# Mutating a minibinder against a Spirurina MPN domain-containing protein

The target was an MPN domain-containing protein from Spirurina, and the sequence used may represent just one domain of it.

Target sequence: MASTLTVKVHPVVYLTIVDAFERRSNKPGANDKALGTLLGFYEKNAIQVTNCYAIPFSEQKEDTPELDDGFNQSMLQIMKRATPSEQPVGWFYTNADLSAHCLPYHDYYNRLIIESSAKKDPPPVILLTVDTTFSSPDEKYRMPVRAYIR

The starting design was a 93-residue minibinder: DEFIDLEVITSVPFEDGIEFLKLIIKYMSRNQDKFDKSDDKEDREKYKKRIKRILKVLLVLLQSYLDQSKDKKDRKKIEKFLKEVEKELKELN

Folding the sequences together gives this model.
Amino acid sequence: MASTLTVKVHPVVYLTIVDAFERRSNKPGANDKALGTLLGFYEKNAIQVTNCYAIPFSEQKEDTPELDDGFNQSMLQIMKRATPSEQPVGWFYTNADLSAHCLPYHDYYNRLIIESSAKKDPPPVILLTVDTTFSSPDEKYRMPVRAYIR
Amino acid sequence: DEFIDLEVITSVPFEDGIEFLKLIIKYMSRNQDKFDKSDDKEDREKYKKRIKRILKVLLVLLQSYLDQSKDKKDRKKIEKFLKEVEKELKELN
Repeated sequence: MASTLTVKVHPVVYLTIVDAFERRSNKPGANDKALGTLLGFYEKNAIQVTNCYAIPFSEQKEDTPELDDGFNQSMLQIMKRATPSEQPVGWFYTNADLSAHCLPYHDYYNRLIIESSAKKDPPPVILLTVDTTFSSPDEKYRMPVRAYIR
Repeated sequence: DEFIDLEVITSVPFEDGIEFLKLIIKYMSRNQDKFDKSDDKEDREKYKKRIKRILKVLLVLLQSYLDQSKDKKDRKKIEKFLKEVEKELKELN
């Protein structure tokens, strides 16, 4: 049942995530990772991920992630005006795979996307993990990415 | 509840491919210029790694574009560019 839903990622998303990762260490106390919002739209058996943007966040407190919700809300309004066909569908994290931090981040995005929805059956919020080390040699034509829902 | 793994594929609308190629070329040129101007060994390695990552994203883009293209002329152009990117990646290793 879970395997019937496919995540279709546009390459601009990968470029934006790689760029966000490369810029992550410009400030003191910056995280060694990038995190942000995925934009796109839902289809019958797929989720199209067509755009994204990074947001400021902090992992200095283990149990209390600090995402810049003000920045995120401002960016969502800007992106809604710029590309009205796109809506938030999830978030990305430049980590090789799941980590303990993913749960509180995913809870934030659930509240942002699902709880603000007027829909009776809200669509799933996805997490896209991207391994920016590109250390897997077996699949040179594939991005080292994994997608998840809860 | 645990996270459930989903299938991921890369999808490129044909009309957007040209603009994405222009963006990639711009990033490539900027990082090559920084590499050429840098005397610091750590900085040069940083820009080289960044170029390598951009080229890997370009491979994914070109393969997805090729998978969606039906025109023989376009396919030949994409295949040629894909081989050039593969050569560049090999030389960076």

The site included the target strands spanning T6 to V9 and V145 to Y148, the helix from P11 to R23, a patch around L103, and loop residues such as F134 and Y141. The binder's extended N-terminal segment ran along the strands, while its helices covered the target helix and loops. All structures and binding changes described here are computational predictions, not experimental observations.

## Candidate 1: F to Y at position 3, R to K at position 44

In the starting design, binder loop residue F3 lay against target L98, C102, L103, H106, L127, Y148 and R150, while R44, in binder helix 2, had no stable partner on the target. With tyrosine and lysine in their places, predicted binding was unchanged. The complex could not be modelled reliably, and neither mutation was kept.

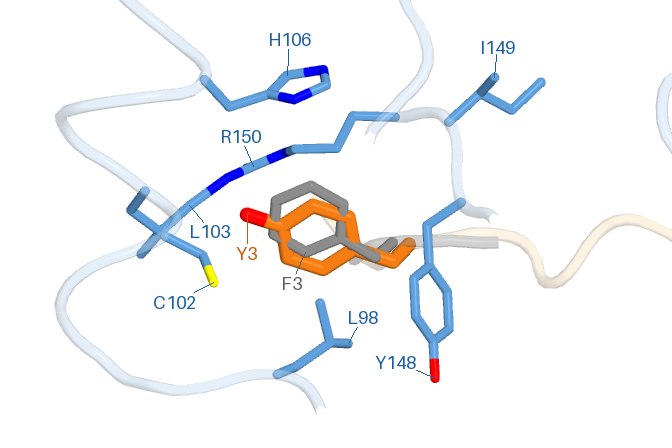
F to Y at binder position 3, with the old side chain gray, the new one orange, and target residues including L103, H106 and Y148 blue. Each close-up shows one of several predicted models, with close polar atoms joined by dashes; the discussion ignores those that don't recur across predictions.

## Candidate 2: I to R at position 4, V to I at position 12

Both binder positions were in loops: I4 formed a backbone hydrogen bond with target I149, and V12 touched target P11. The pair was predicted to be neutral and was set aside. R4 kept the backbone bond and leaned on I149, whereas I12 only grazed P11. Binder R53 and V57 lost contact with target F134 and M143, respectively, at no evident net cost.

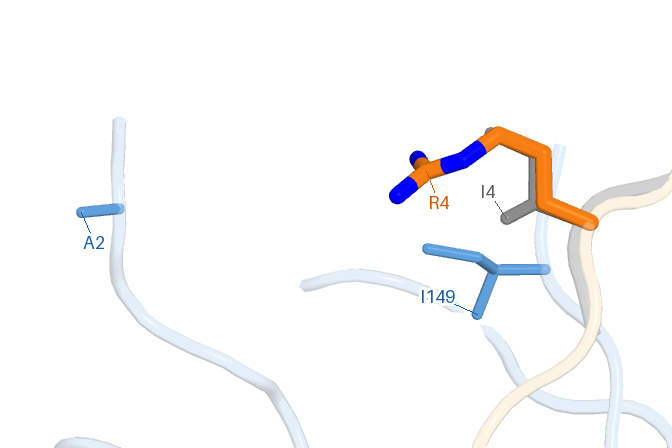
I to R at binder position 4, with target A2 and I149.

## Candidate 3: I to T at position 4

A smaller, polar threonine replaced binder I4, the backbone partner of target I149. Predicted binding was unchanged, and the starting sequence remained the working design. Some contacts shifted elsewhere, but T4 made the same hydrogen bond. An interaction made through the main chain probably depends little on the side chain.

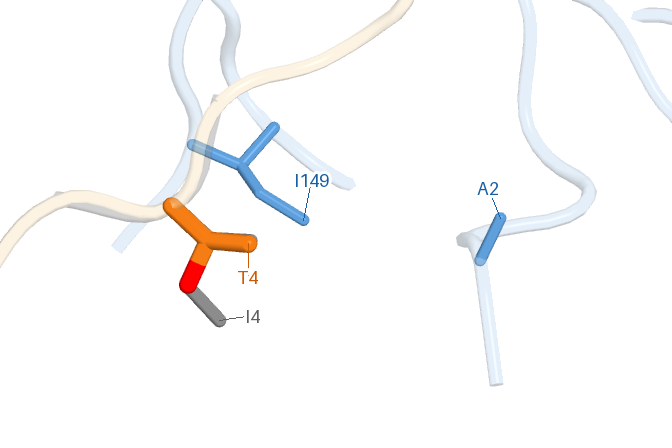
I to T at binder position 4, with target A2 and I149.

## Candidate 4: F to V at position 3, I to L at position 4

Valine replaced the binder ring lying on the target's L103 patch, and leucine replaced the isoleucine bonded to target I149. Predicted affinity decreased, so both were dropped. No dependable pose emerged. Valine may have been too small to cover this largely hydrophobic patch, although the two mutations were not tested separately.

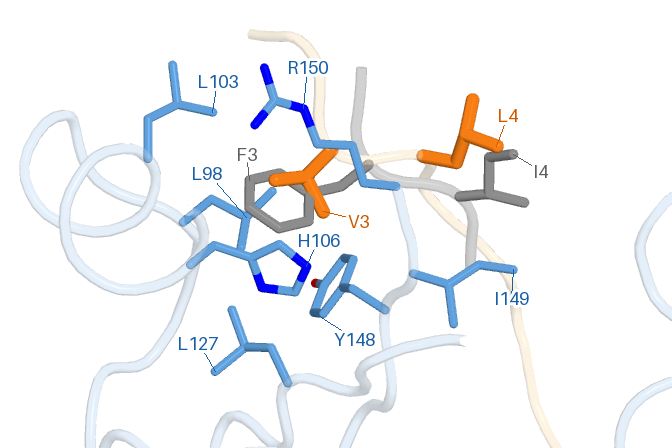
F to V at binder position 3 and I to L at position 4, with target residues including L103, Y148 and I149.

## Candidate 5: I to M at position 4, F to N at position 20

Methionine took the binder position beside target I149, and polar asparagine replaced F20, which reached from binder helix 1 to target V12. The combination was predicted to be neutral and was not retained. The binder's placement was uncertain, leaving it unclear how the loss of the ring was accommodated.

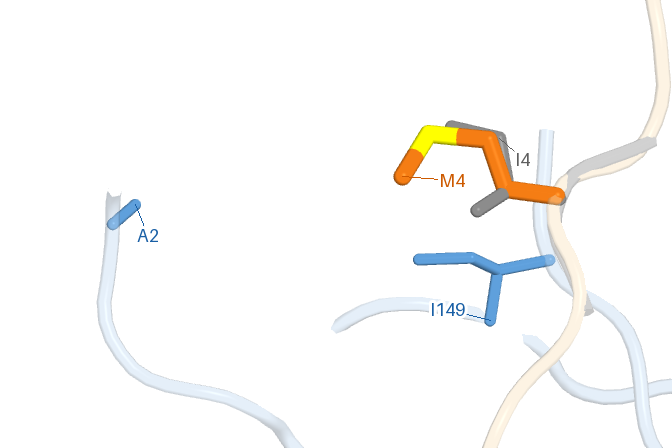
I to M at binder position 4, with target A2 and I149.

## Candidate 6: E to K at position 7, I to V at position 24

Binder loop residue E7 touched target T6 and paired with the backbone of target V7, while I24, in helix 1, rested on target L15. Reversing the charge of one and shortening the other left predicted binding unchanged, and neither was adopted. Both new residues kept those contacts, and binder F20 also reached L15. The charge at position 7 probably mattered little because its hydrogen bonding used the backbone.

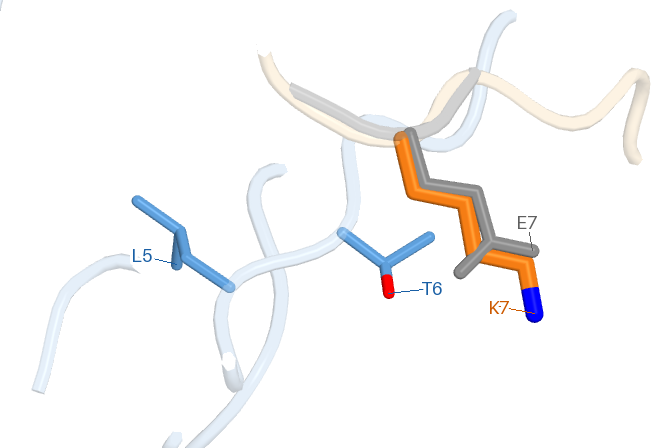
E to K at binder position 7, with target L5 and T6.

## Candidate 7: I to F at position 4, I to W at position 9

Aromatic residues replaced binder I4, next to target I149, and strand residue I9, which touched target T6 and K8 and formed backbone bonds with target V7 and V9. Predicted affinity stayed about level, and the working design stood. Without a trustworthy pose, it was unknown whether the strand pairing survived.

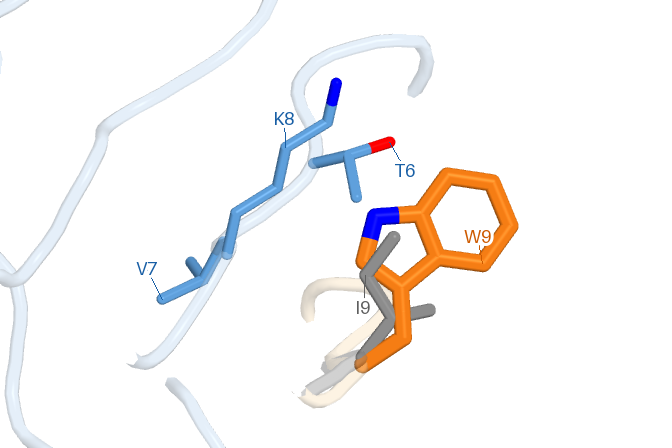
I to W at binder position 9, with target T6, V7 and K8.

## Candidate 8: R to F at position 50, L to Y at position 61

Both mutations lay in binder helix 2, where R50 formed a salt bridge with target E22 and L61 touched target P11. This candidate was predicted to bind far more tightly and became the working design.

F50 gave up the salt bridge and lay against target V18 and E22, while Y61 stayed on P11. Binder F20 and L23 gained contact with target L15, and binder I54 with V18, although binder V12 left P11. Fuller burial of the target helix's hydrophobic face plausibly outweighed the lost charge pair, but neither mutation could be credited alone.

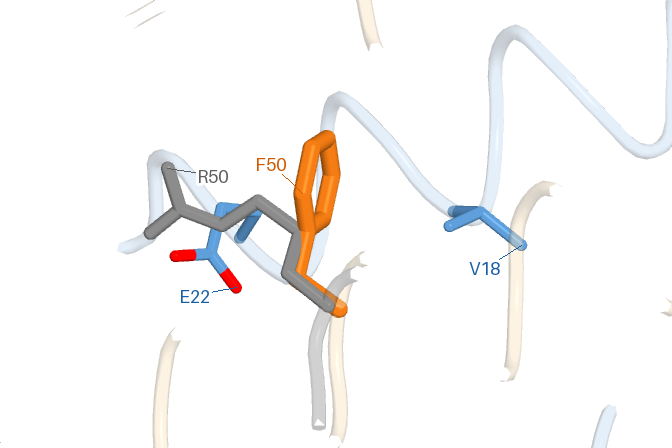
R to F at binder position 50, with target V18 and E22.

## Candidate 9: V to F at position 8, K to R at position 46

Binder strand residue V8 sat against target V145 and A147, while K46, in helix 2, only brushed target E22 and N26. Introducing phenylalanine and arginine was computed to be strongly unfavorable, and both were discarded. No reliable structure was available to explain this. A ring may have crowded the space that valine fitted, though an effect of R46 could not be excluded.

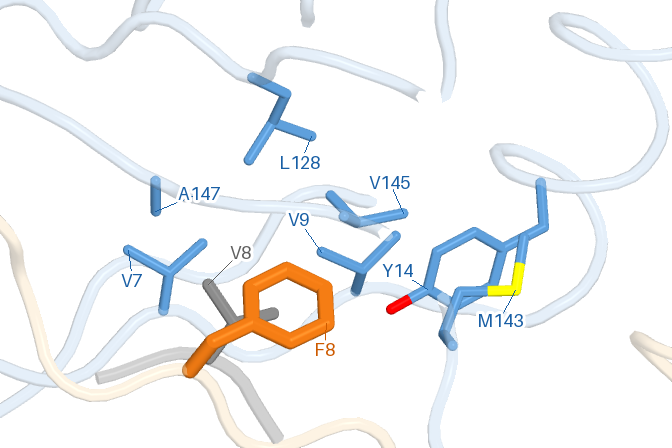
V to F at binder position 8, with target residues including Y14, V145 and A147.

## Candidate 10: L to H at position 6

Binder loop residue L6 nestled among target L5, V7, A147 and I149, with a backbone bond to A147. Histidine reduced predicted binding, so leucine stayed. H6 kept that bond, touched target S3 and hydrogen-bonded to the backbone of L5, but no longer packed against V7 or A147. The added polar contact apparently did not repay the lost hydrophobic packing.

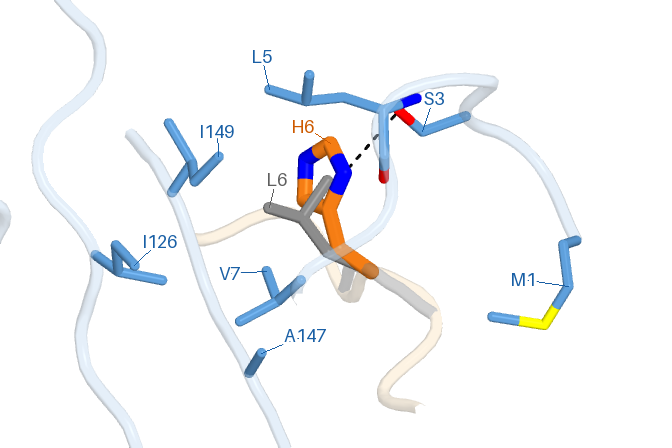
L to H at binder position 6, with target residues including L5, V7, A147 and I149.

## Candidate 11: F to V at position 20, Y to F at position 27

In helix 1 of the working design, F20 covered target P11, V12 and L15, and Y27 touched target L15 and D19. With valine and phenylalanine there, predicted affinity decreased sharply, and the pair was rejected.

F27 kept the same partners, but V20 made no lasting target contact, and binder T10 lost its hydrogen bond to target Y14. Lost packing at position 20 was a plausible but unisolated cause. Asparagine there had been tolerated in candidate 5, so the ring may have mattered more once it made the broader contacts of this working design.

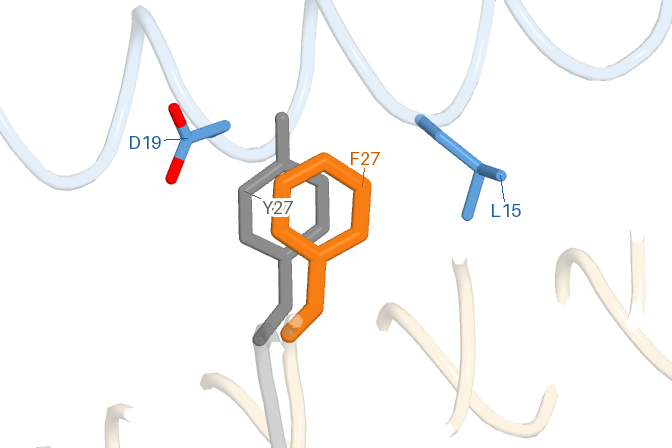
Y to F at binder position 27, with target L15 and D19.

## Candidate 12: S to Y at position 11

Just beyond the binder's strand, S11 touched target K8 and shared a backbone hydrogen bond with target V9. Tyrosine was predicted to be beneficial and was carried into the working design. Y11 preserved both interactions and extended to target H10 and Q48, while binder I54 lost contact with target V18. The ring probably helped by covering surface beyond the reach of serine.

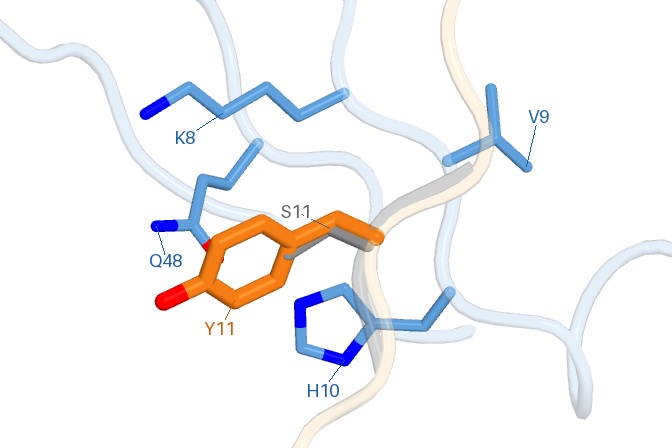
S to Y at binder position 11, with target K8, V9, H10 and Q48.

## Candidate 13: Y to R at position 27

Arginine replaced binder Y27, which lay on target L15 and D19. Predicted binding was unchanged, and tyrosine was retained. R27 kept both contacts and added a salt bridge to D19, while binder I54 lost contact with L15. That loss, or the cost of stripping water from the charges, may have offset the new bridge.

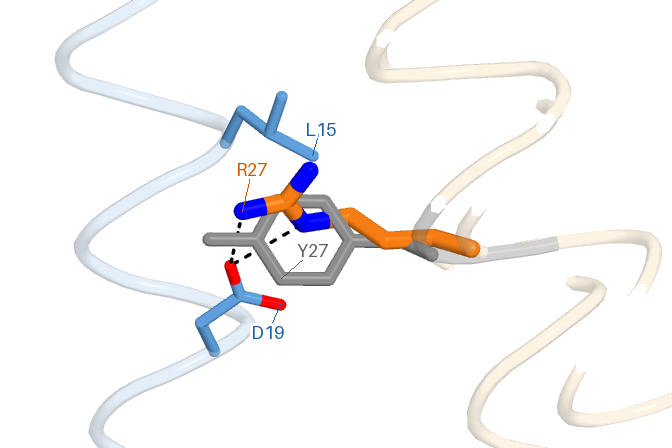
Y to R at binder position 27, with target L15 and D19.

## Candidate 14: V to L at position 60

V60, in binder helix 2, fitted against target loop residues Y141, R142 and M143. The leucine variant was predicted to bind much more weakly and was not kept. L60 touched target Y14 and R142 but lost Y141 and M143. Binder K56 also lost its hydrogen bonds to the backbone of target E139 and K140, and binder I54 left target L15. The longer side chain likely disturbed the close fit between helix and loop.

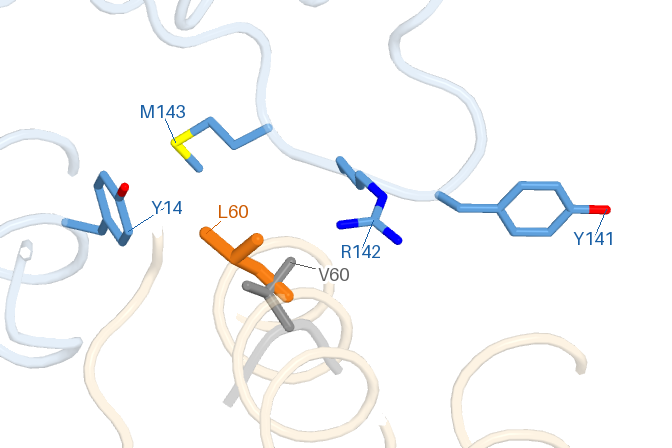
V to L at binder position 60, with target Y14, Y141, R142 and M143.

## Candidate 15: F to W at position 3

Tryptophan enlarged the binder ring resting on target L103, H106, Y148 and their neighbors. The mutation was predicted to be neutral, so phenylalanine remained. W3 touched the same residues as F3, and binder I4 added packing against target I149. Phenylalanine seemingly covered the useful surface already.

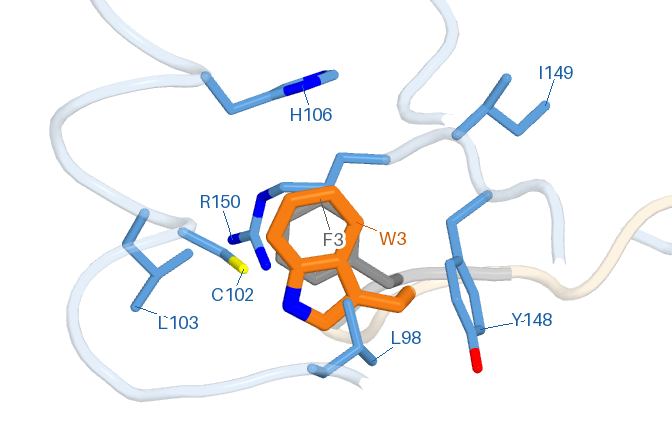
F to W at binder position 3, with target residues including L103, H106 and Y148.

## Candidate 16: D to I at position 5

Binder loop residue D5, which leaned on target Y148, became a hydrophobic isoleucine. Predicted affinity was essentially unchanged, and the mutation was left out. I5 likewise touched only Y148, suggesting that this contact did not depend on charge.

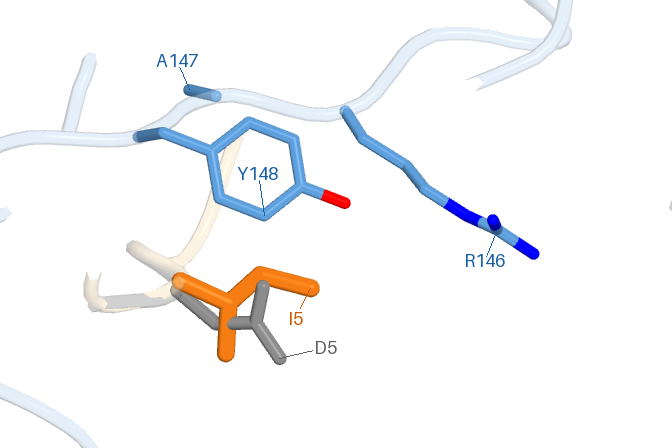
D to I at binder position 5, with target R146, A147 and Y148.

## The resulting design and what the predictions favored

The best design was candidate 12, which carried S to Y at position 11, R to F at position 50 and L to Y at position 61. Its predicted binding was greatly improved over the start, and its interface was modelled with confidence.

Final sequence: DEFIDLEVITYVPFEDGIEFLKLIIKYMSRNQDKFDKSDDKEDREKYKKFIKRILKVLLVYLQSYLDQSKDKKDRKKIEKFLKEVEKELKELN

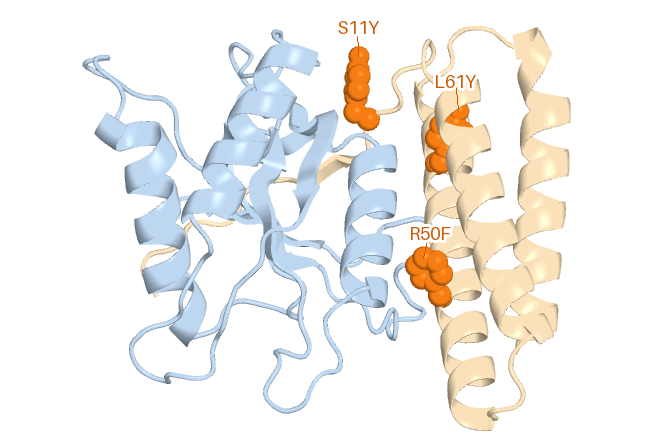
The whole final complex, with the target pale blue, the binder pale orange and the side chains that differ from the start as orange spheres.

Along the target strands, the predictions favored backbone pairing through binder positions 4, 6, 7, 9 and 11, supported by well-fitted side chains. These were leucine at 6, tyrosine at 11 and, on less direct evidence, an aromatic ring at 3 and a compact valine at 8. Positions 4, 5 and 7 tolerated quite different side chains without gaining from them.

Over the target helix, the predictions favored hydrophobic coverage of P11, L15 and V18, with binder F50 and Y61 as a pair and probably a large side chain at position 20. Against the target's Y141 loop, they favored valine at binder position 60, with binder K56 hydrogen-bonded to the loop backbone.

The predictions argued against histidine at binder position 6 and even the modest extension to leucine at 60. Paired mutations also cautioned against shrinking positions 3 or 20 to valine, or enlarging 8 to phenylalanine. An extra hydrogen bond or salt bridge did not by itself improve predicted binding; the gains came with aromatic side chains that extended the packing while leaving the backbone pairing intact.